# Reading a SixA minibinder through its side chains

The target is SixA, a putative phosphohistidine phosphatase from Cyclobacterium.

Target sequence: MAKELLLVRHGITEAPGFDKNDLKRDLIKPGIDQLERLAKVLNSNGQICDHMAHSPANRCRQTAQILSSQLEVRKSSVVMDIYQAGHGELLQVLNNFENEDTHVMMVGHNPGVSHFAAFLTGEDHLLFSPGMMVRIAFYVEEWEHISKNSGVLIEILQ

Starting minibinder sequence: MKFNITQKTGREVILSAGDLRVIIGYLEQAIARTEPDSPRGISLAKMVEQARALVARGEIIEMPKPTAELMLAIVRLEEARQ

Structure prediction before any mutation:
Amino acid sequence: MAKELLLVRHGITEAPGFDKNDLKRDLIKPGIDQLERLAKVLNSNGQICDHMAHSPANRCRQTAQILSSQLEVRKSSVVMDIYQAGHGELLQVLNNFENEDTHVMMVGHNPGVSHFAAFLTGEDHLLFSPGMMVRIAFYVEEWEHISKNSGVLIEILQ
Amino acid sequence: MKFNITQKTGREVILSAGDLRVIIGYLEQAIARTEPDSPRGISLAKMVEQARALVARGEIIEMPKPTAELMLAIVRLEEARQ
């Protein structure tokens, strides 16, 4: 009955503005290191993942790759709607997971991930740092039934 | 408050009916602070109903790990209000 979302903001990247294409900005060493630490903690806790959805941006793809290197991830998808999404688009993505996929992960960007976590849990001042993960649990039969304030904040890792 | 919750698999945990009865008490406190028609209130009520059914069936309770984690998070929130 309970379903779980791990909502992740991509790790630290190259400085913006110099690169012609925002989608191509890469993680830098500190960003890689922080995500390797996150992956180790999740792995040590026996974390599983039925479906990982991430933005097409390189920084999110790279974040997903680092986490997948240590986690059992059954399937992974690139979801354009996560790129530069507000909480409404992120909710649509969450609503569309298969109901058999009870452990899901979304890798995205601020401010969307911060607004989405606040929307789901009612924690109004939750602000994601790069590489931060928030674990949210829902007591629902279907992802489609998730709405405002329907989740409980379980854990923050950063 | 500490409960004896043992991981059976990556997806399931085991606990005693006694511990689950204590957890149910905390869930009922959370229900009392929640609008019954809200999504959270509806979810809490369903959670208690399911938990009571599990207690009625035996002394050793097996449940999904995320469900146990959610219940424990609610217990911690209720304890913080004491």

Every structure here is modelled, and every verdict on binding is a prediction drawn from those models, not a measurement.

## Helices 2 and 3 and the loop around position 11

Would one anticipate M47F+A73I in the binder to weaken predicted binding relative to the starting design, our first baseline? Yes, much weaker binding is expected. Binder M47 rests against target Y139, while A73 grazes target V152, L153 and I154. The variant cannot be placed reliably on the target. The larger side chains may not fit, though neither can be blamed alone.

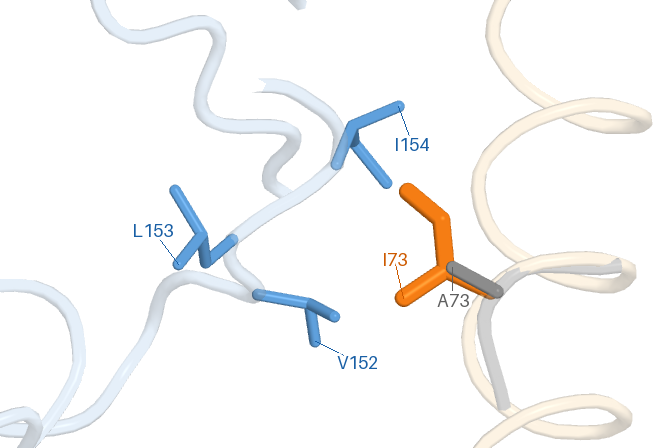
A73I near target V152, L153 and I154, with the variant laid onto the earlier pose, the old side chain gray, the new one orange and target residues blue. Here and below, any dashes link polar atoms that lie close in one sampled model; a bond that most other predictions lack is treated as absent in the text.

What is the expected effect of G10P+P66L? It is expected to enhance binding greatly, and the pair becomes the baseline. Binder P66 contacts target A2 and H103, and leucine extends that reach to K3 and E4. Position 10 only brushes target I48 either way, so leucine's broader packing is the likelier cause, although it is not tested alone. Hydrogen bonds to the target backbone also shift: binder R40 gains G151, while K65 and T67 lose N45 and A2.

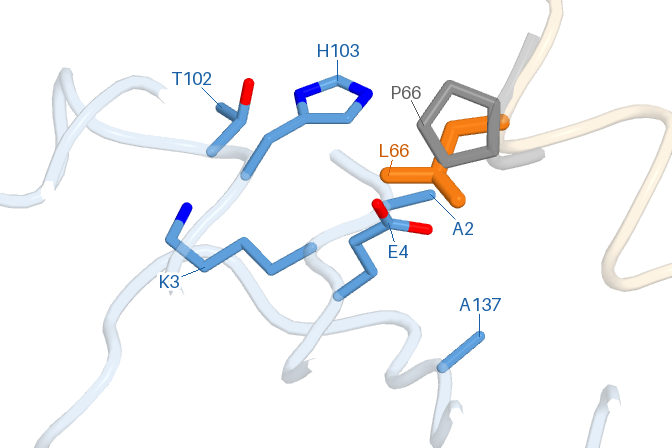
P66L among target A2, K3, E4, T102, H103 and A137.

Is the R11Y variant predicted to hold the target more tightly? Seemingly not; its modelled grip loosens sharply. Tyrosine keeps the packing against target I48 but cannot replace arginine's salt bridge to target D50, and binder L66 slips off target H103. The positive charge probably matters here, even with target R74 nearby.

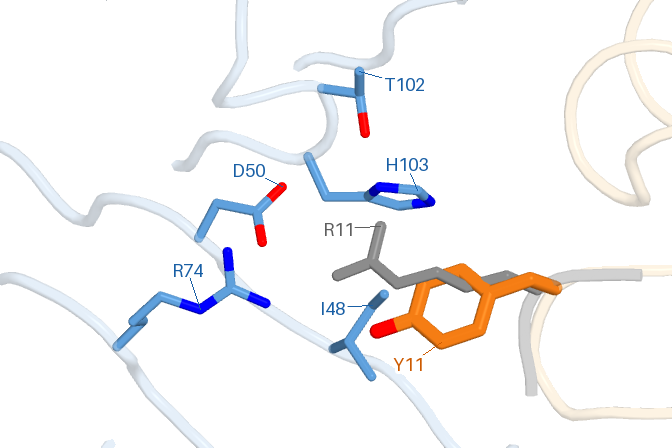
R11Y beside target I48, D50, R74, T102 and H103.

Is the R11I+Q50I variant expected to bind less well than the baseline? Yes, far weaker binding is predicted. Isoleucine can supply neither binder R11's salt bridge to target D50 nor binder Q50's hydrogen bond to target Y139. No dependable pose emerges, and either loss could be responsible.

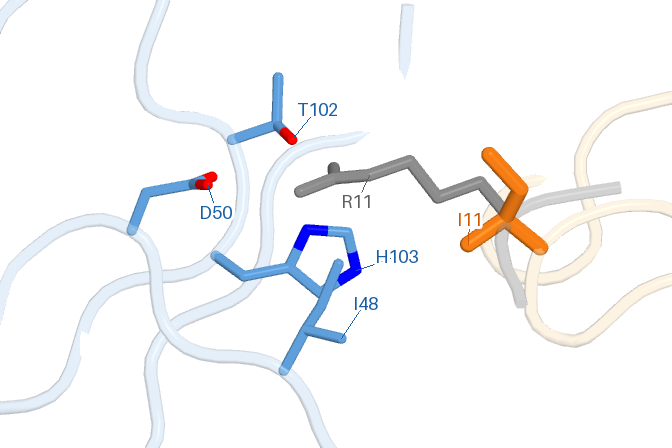
R11I near target I48, D50, T102 and H103.

What should we expect from K46R? It is expected to diminish binding. Lysine and arginine both carry a positive charge and both lie against target Y139, so the contacts do not explain the drop.

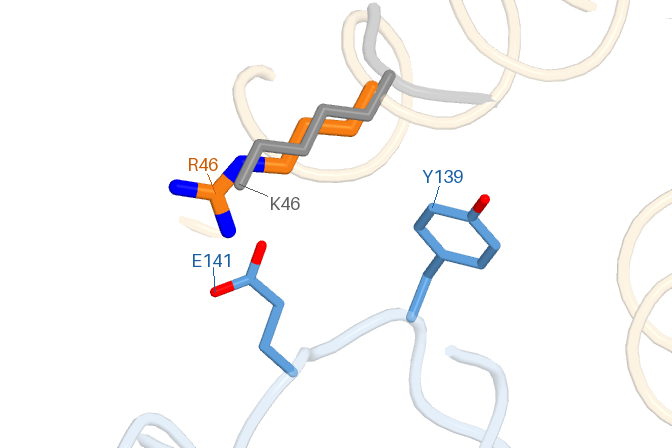
K46R beside target Y139 and E141.

Does M47R+I74M tighten the binder's predicted hold? Seemingly not; the modelled hold is much looser. In the baseline, binder M47 leans on target Y139 and I74 skims target V152, whereas the variant has no convincing placement. Putting a charge in methionine's nonpolar packing role may be costly, but I74M could contribute too.

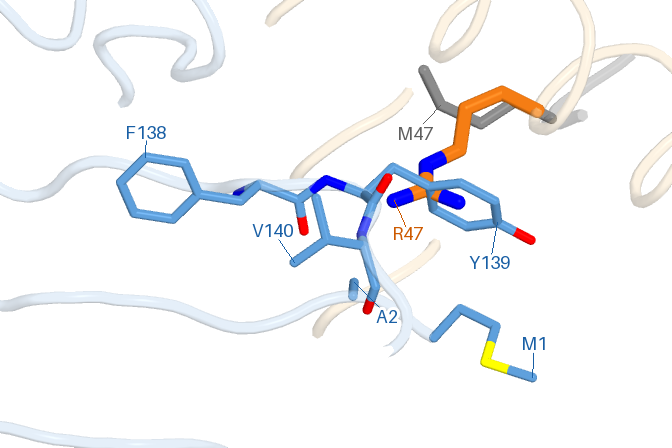
M47R near target M1, A2, F138, Y139 and V140, with the variant laid onto the earlier pose.

Is weaker binding predicted for L66R+T67A? Yes, a large loss is anticipated. Binder L66 covers target A2, K3, E4 and H103, while T67 lightly touches target A2 and Y139. The variant adopts a different pose in which neither position keeps a lasting contact, perhaps because leucine's packing helps seat helix 3.

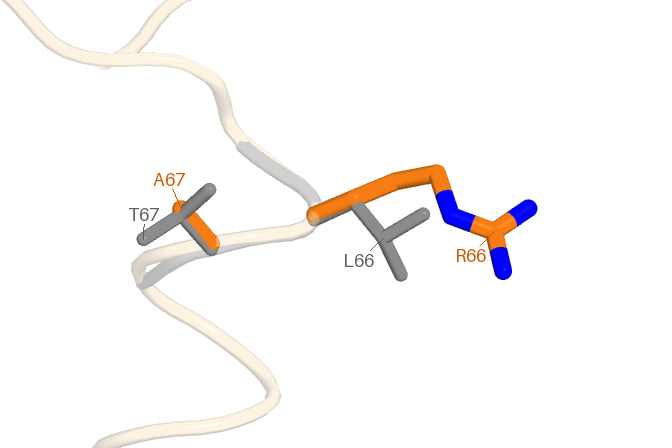
L66R+T67A, with the old binder laid onto the new pose and no target residue close enough to draw.

How is S43R+L66P expected to affect binding? It is expected to weaken it. Binder S43's hydrogen bond to the backbone of target Y139 disappears, as does L66's packing near the start of the target chain. The binder shifts to another pose, where neither new residue steadily engages the target. Since serine changes too, this is no clean test of returning to proline.

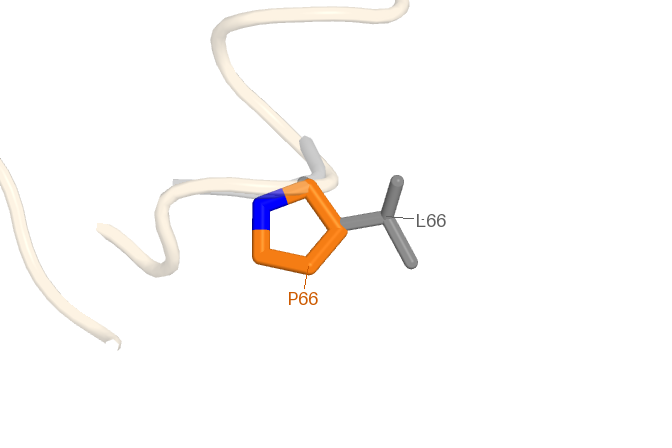
L66P, with the old binder laid onto the new pose and no target residue near enough to show.

Is the M47Y variant expected to grip the target more firmly? Seemingly not; its grip is predicted to be far weaker. Tyrosine still meets target Y139, and adds packing against target M1 and a hydrogen bond to the A2 backbone. However, binder K46 loses target Y139, and binder R40 loses its hydrogen bond to target G151. A rigid ring may gain local contacts by disturbing a fit that flexible methionine allows.

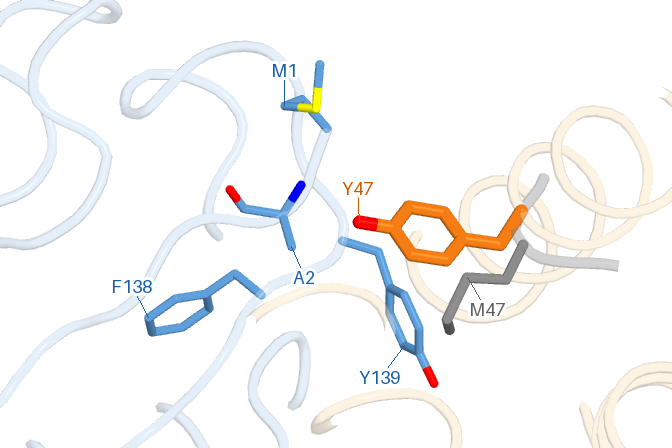
M47Y among target M1, A2, F138 and Y139.

## The far end of helix 3, with visits to helix 2 and the N-terminal loop

Is the L77K variant expected to bind less well than the baseline? No; much better binding is predicted, and L77K joins the baseline. Leucine only grazes target V152, whereas lysine forms a salt bridge with E123 in a target loop. This substitution comes alone, so it earns the credit, and the new charge pair is a plausible reason in this design.

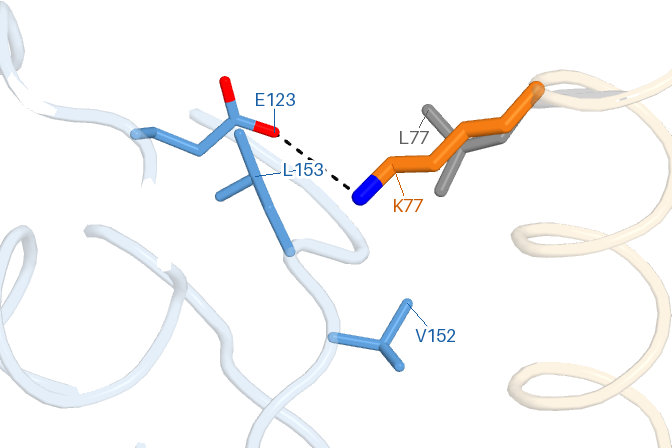
L77K near target E123, V152 and L153.

What is the expected effect of K46V+M47K? It is expected to diminish binding severely. Binder K46 and M47 both lay long side chains against target Y139, and with one shortened and the other charged, no trustworthy pose remains. This fits a preference for methionine at 47 without isolating it.

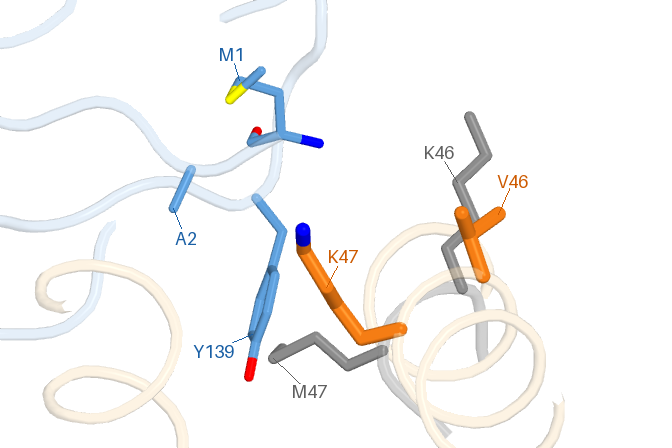
K46V+M47K beside target M1, A2 and Y139.

Is the I5V variant expected to hold on more tightly? Seemingly not; its predicted grip stays similar, and the baseline keeps I5. Neither residue at this binder loop position makes sustained contact with the target, which probably explains why trimming it matters little.

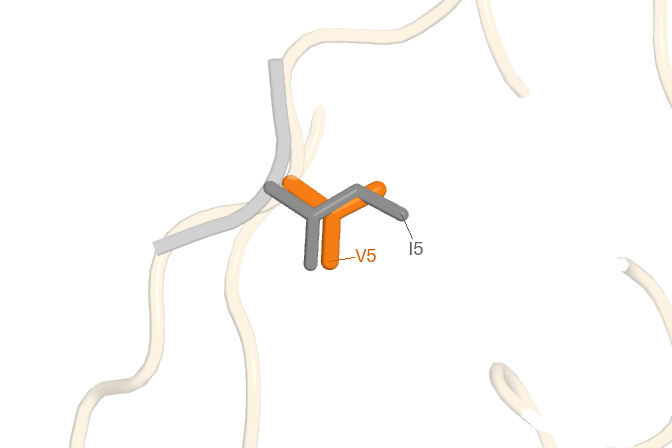
I5V, with no target residue close enough to draw.

Would one anticipate a loss of predicted binding with E69L+I74K? Yes, a steep loss is anticipated. Leucine removes the like-charge pairing of binder E69 with target E4, but also its salt bridge to target R135. Binder I74, which in this baseline sits against target V152, becomes a lysine that hardly reaches it. Binder R11 gains a hydrogen bond to target T102, yet K77 loses target E123 and R40 loses target G151. Together, the losses appear to outweigh any relief from repulsion.

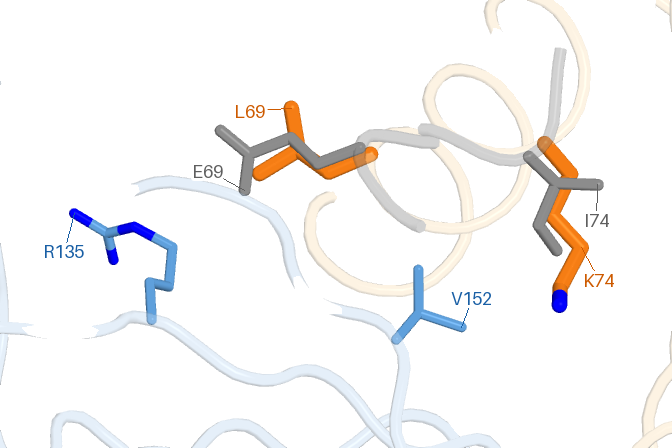
E69L+I74K near target R135 and V152.

What is Q50D+K77R expected to do? It is expected to enhance binding, and both substitutions enter the baseline. The binder's new D50 hydrogen bonds to target Y139, as glutamine does. R77 gives up the salt bridge and only brushes target E123, V152 and L153, while binder I74 loses its packing against target V152. These contacts do not account for the gain, and neither substitution can claim it alone.

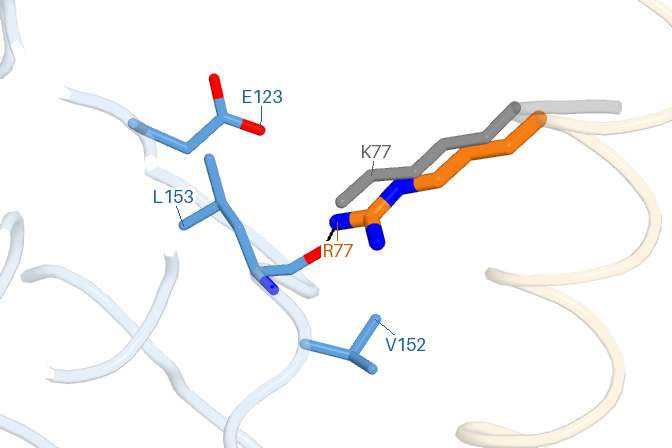
K77R beside target E123, V152 and L153.

## Where the helices meet the target's strands

Is L66R+L70I predicted to give a tighter hold? Seemingly not; the computed hold is far looser. Binder R66 keeps target A2 and hydrogen bonds to H103, but gives up K3 and E4. Binder I70 retains target A137 and Y139 while losing F138 and V152, perhaps because isoleucine branches closer to the backbone than leucine. Binder P39, R40 and T67 find new packing, but R11 parts from target I48 and D50, and R40 loses a hydrogen bond to target N149.

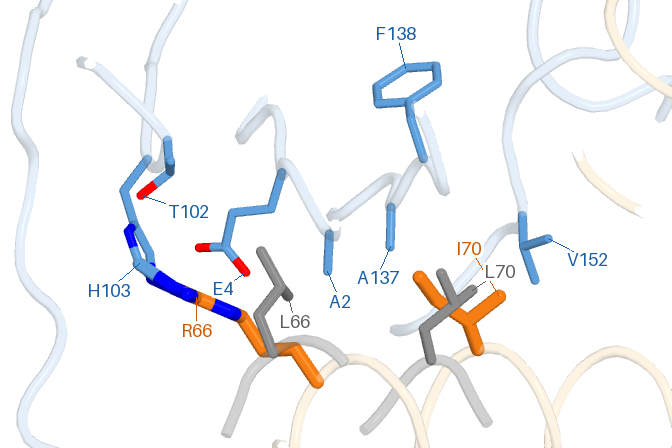
L66R+L70I among target residues including A2, H103, A137, F138 and V152.

Is the S43T+A73G variant predicted to bind less well? Yes, weaker binding is expected. Threonine rests against target Y139 without serine's hydrogen bond to its backbone, and glycine loses alanine's light touch on target L153. Binder I74 regains target V152, but R40 loses its hydrogen bonds to the backbone of target N149 and G151. The missing bonds could be responsible, as could glycine's tendency to destabilize helices.

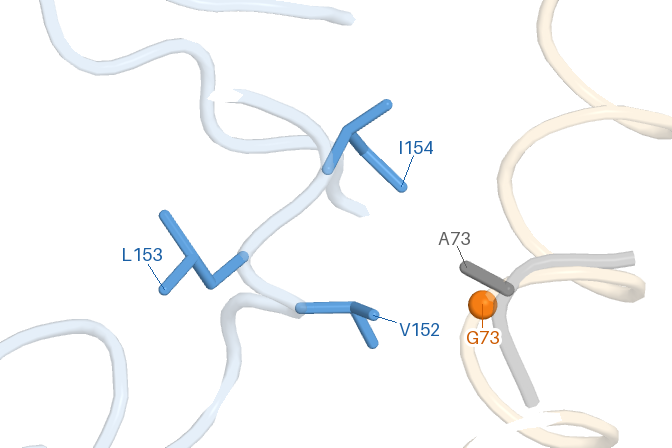
A73G near target V152, L153 and I154.

What effect should we expect from A73M+R77L? Essentially none is expected, so the baseline stands. Methionine turns alanine's glancing contacts into real packing against target V152 and I154, while leucine keeps only a faint touch on target V152. A gain may cancel a loss, or both substitutions may be nearly neutral.

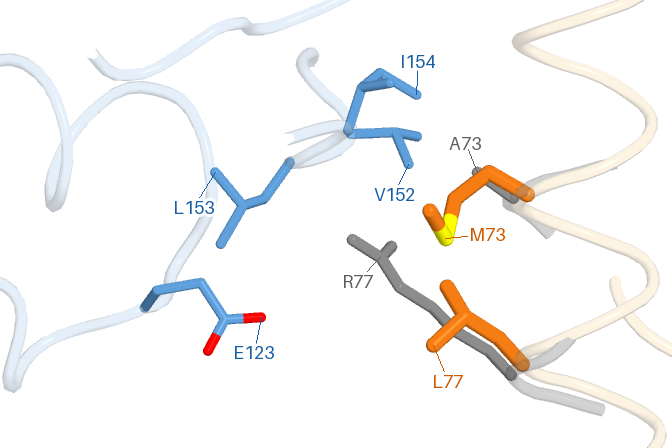
A73M+R77L beside target E123, V152, L153 and I154.

Is the L66Q+A73L variant expected to cling more tightly? Seemingly not; its predicted grip loosens greatly. Binder Q66 contacts target A2 and H103 and hydrogen bonds to the A2 backbone, but leaves K3 and E4. Binder L73 settles against target I154. New contacts elsewhere include a salt bridge from binder K46 to target E141, while binder R40 loses its bonds to target N149 and G151, and E69 its bridge to target R135. The new contacts seem a poor exchange for the old.

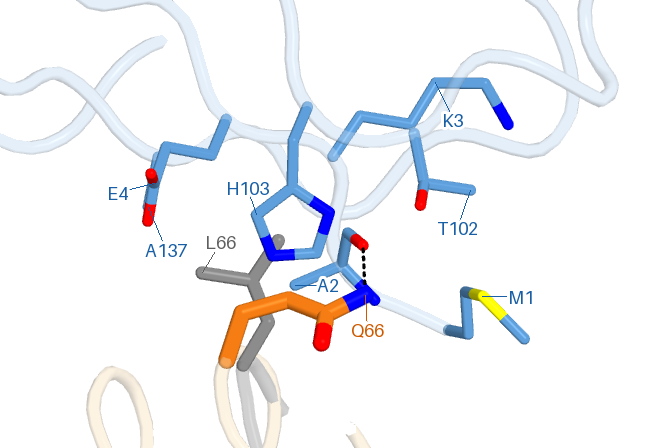
L66Q among target residues including A2, K3, E4 and H103.

Is weaker binding expected from A73L+R77W? Yes, a decline is predicted. Binder L73 only skims the same target residues as alanine, though W77 does lie against target V152. Binder K46 again pairs with target E141, and E69 escapes the like charge of target E4. However, binder R40 once more loses its hydrogen bonds to target N149 and G151, which may matter more.

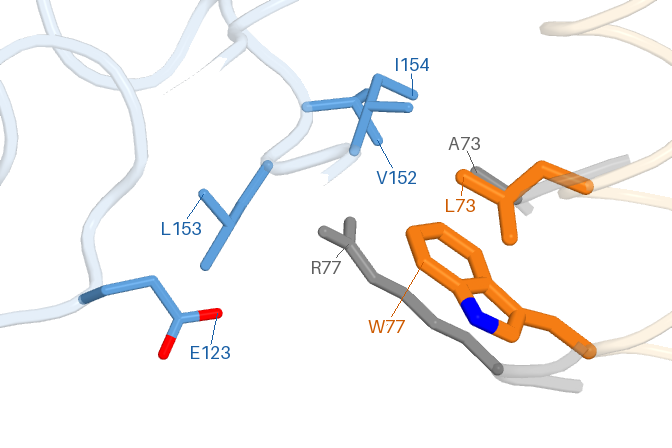
A73L+R77W near target E123, V152, L153 and I154.

## The whole interface

The best design in the series carries G10P+Q50D+P66L+L77R relative to the start. It is predicted to bind far better than the starting design, and its interface is modelled with confidence.

Final sequence: MKFNITQKTPREVILSAGDLRVIIGYLEQAIARTEPDSPRGISLAKMVEDARALVARGEIIEMPKLTAELMLAIVRREEARQ

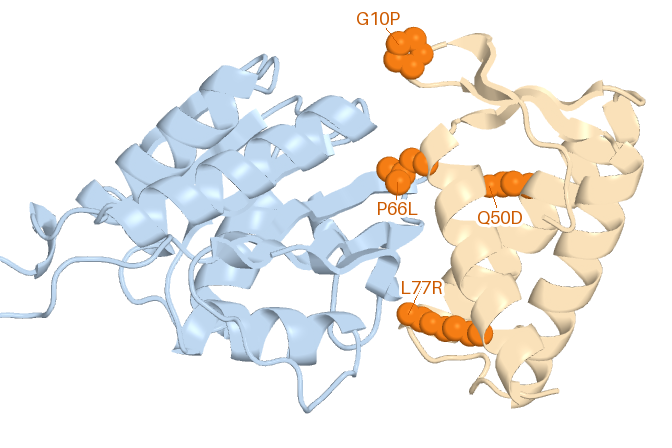
The final complex, with the target pale blue, the binder pale orange and side chains that differ from the start as orange spheres.

The predictions favor a binder that surrounds target Y139. On helix 2, that means a small serine at 43 to hydrogen bond to the tyrosine's backbone, flexible lysine and methionine at 46 and 47 for packing, and a polar partner such as aspartate or glutamine at 50. On helix 3, they favor leucine at 70, against target A137, F138, Y139 and V152, and leucine at 66, against target A2, K3 and E4.

Around this core, they favor polar anchors: binder R11 paired with target D50, binder E69 with target R135, and binder R40 bonded to the target backbone at T121, N149 and G151, although R40 itself is never varied. At binder position 77, lysine is strongly preferred to leucine in a direct comparison, but a salt bridge to target E123 is not essential. The best design has arginine there without one, and leucine does about as well when accompanied by M73.

The clearest things to avoid in the binder are tyrosine at 11 or 47 and arginine at 46, each predicted to weaken binding on its own. Every variant that replaces M47 or L66 also fares worse, as do those altering S43, E69, L70 or I74, though most of that evidence comes from paired substitutions. Across the series, the predictions favor extra contacts mainly when the packing around target Y139 and the surrounding anchors survive.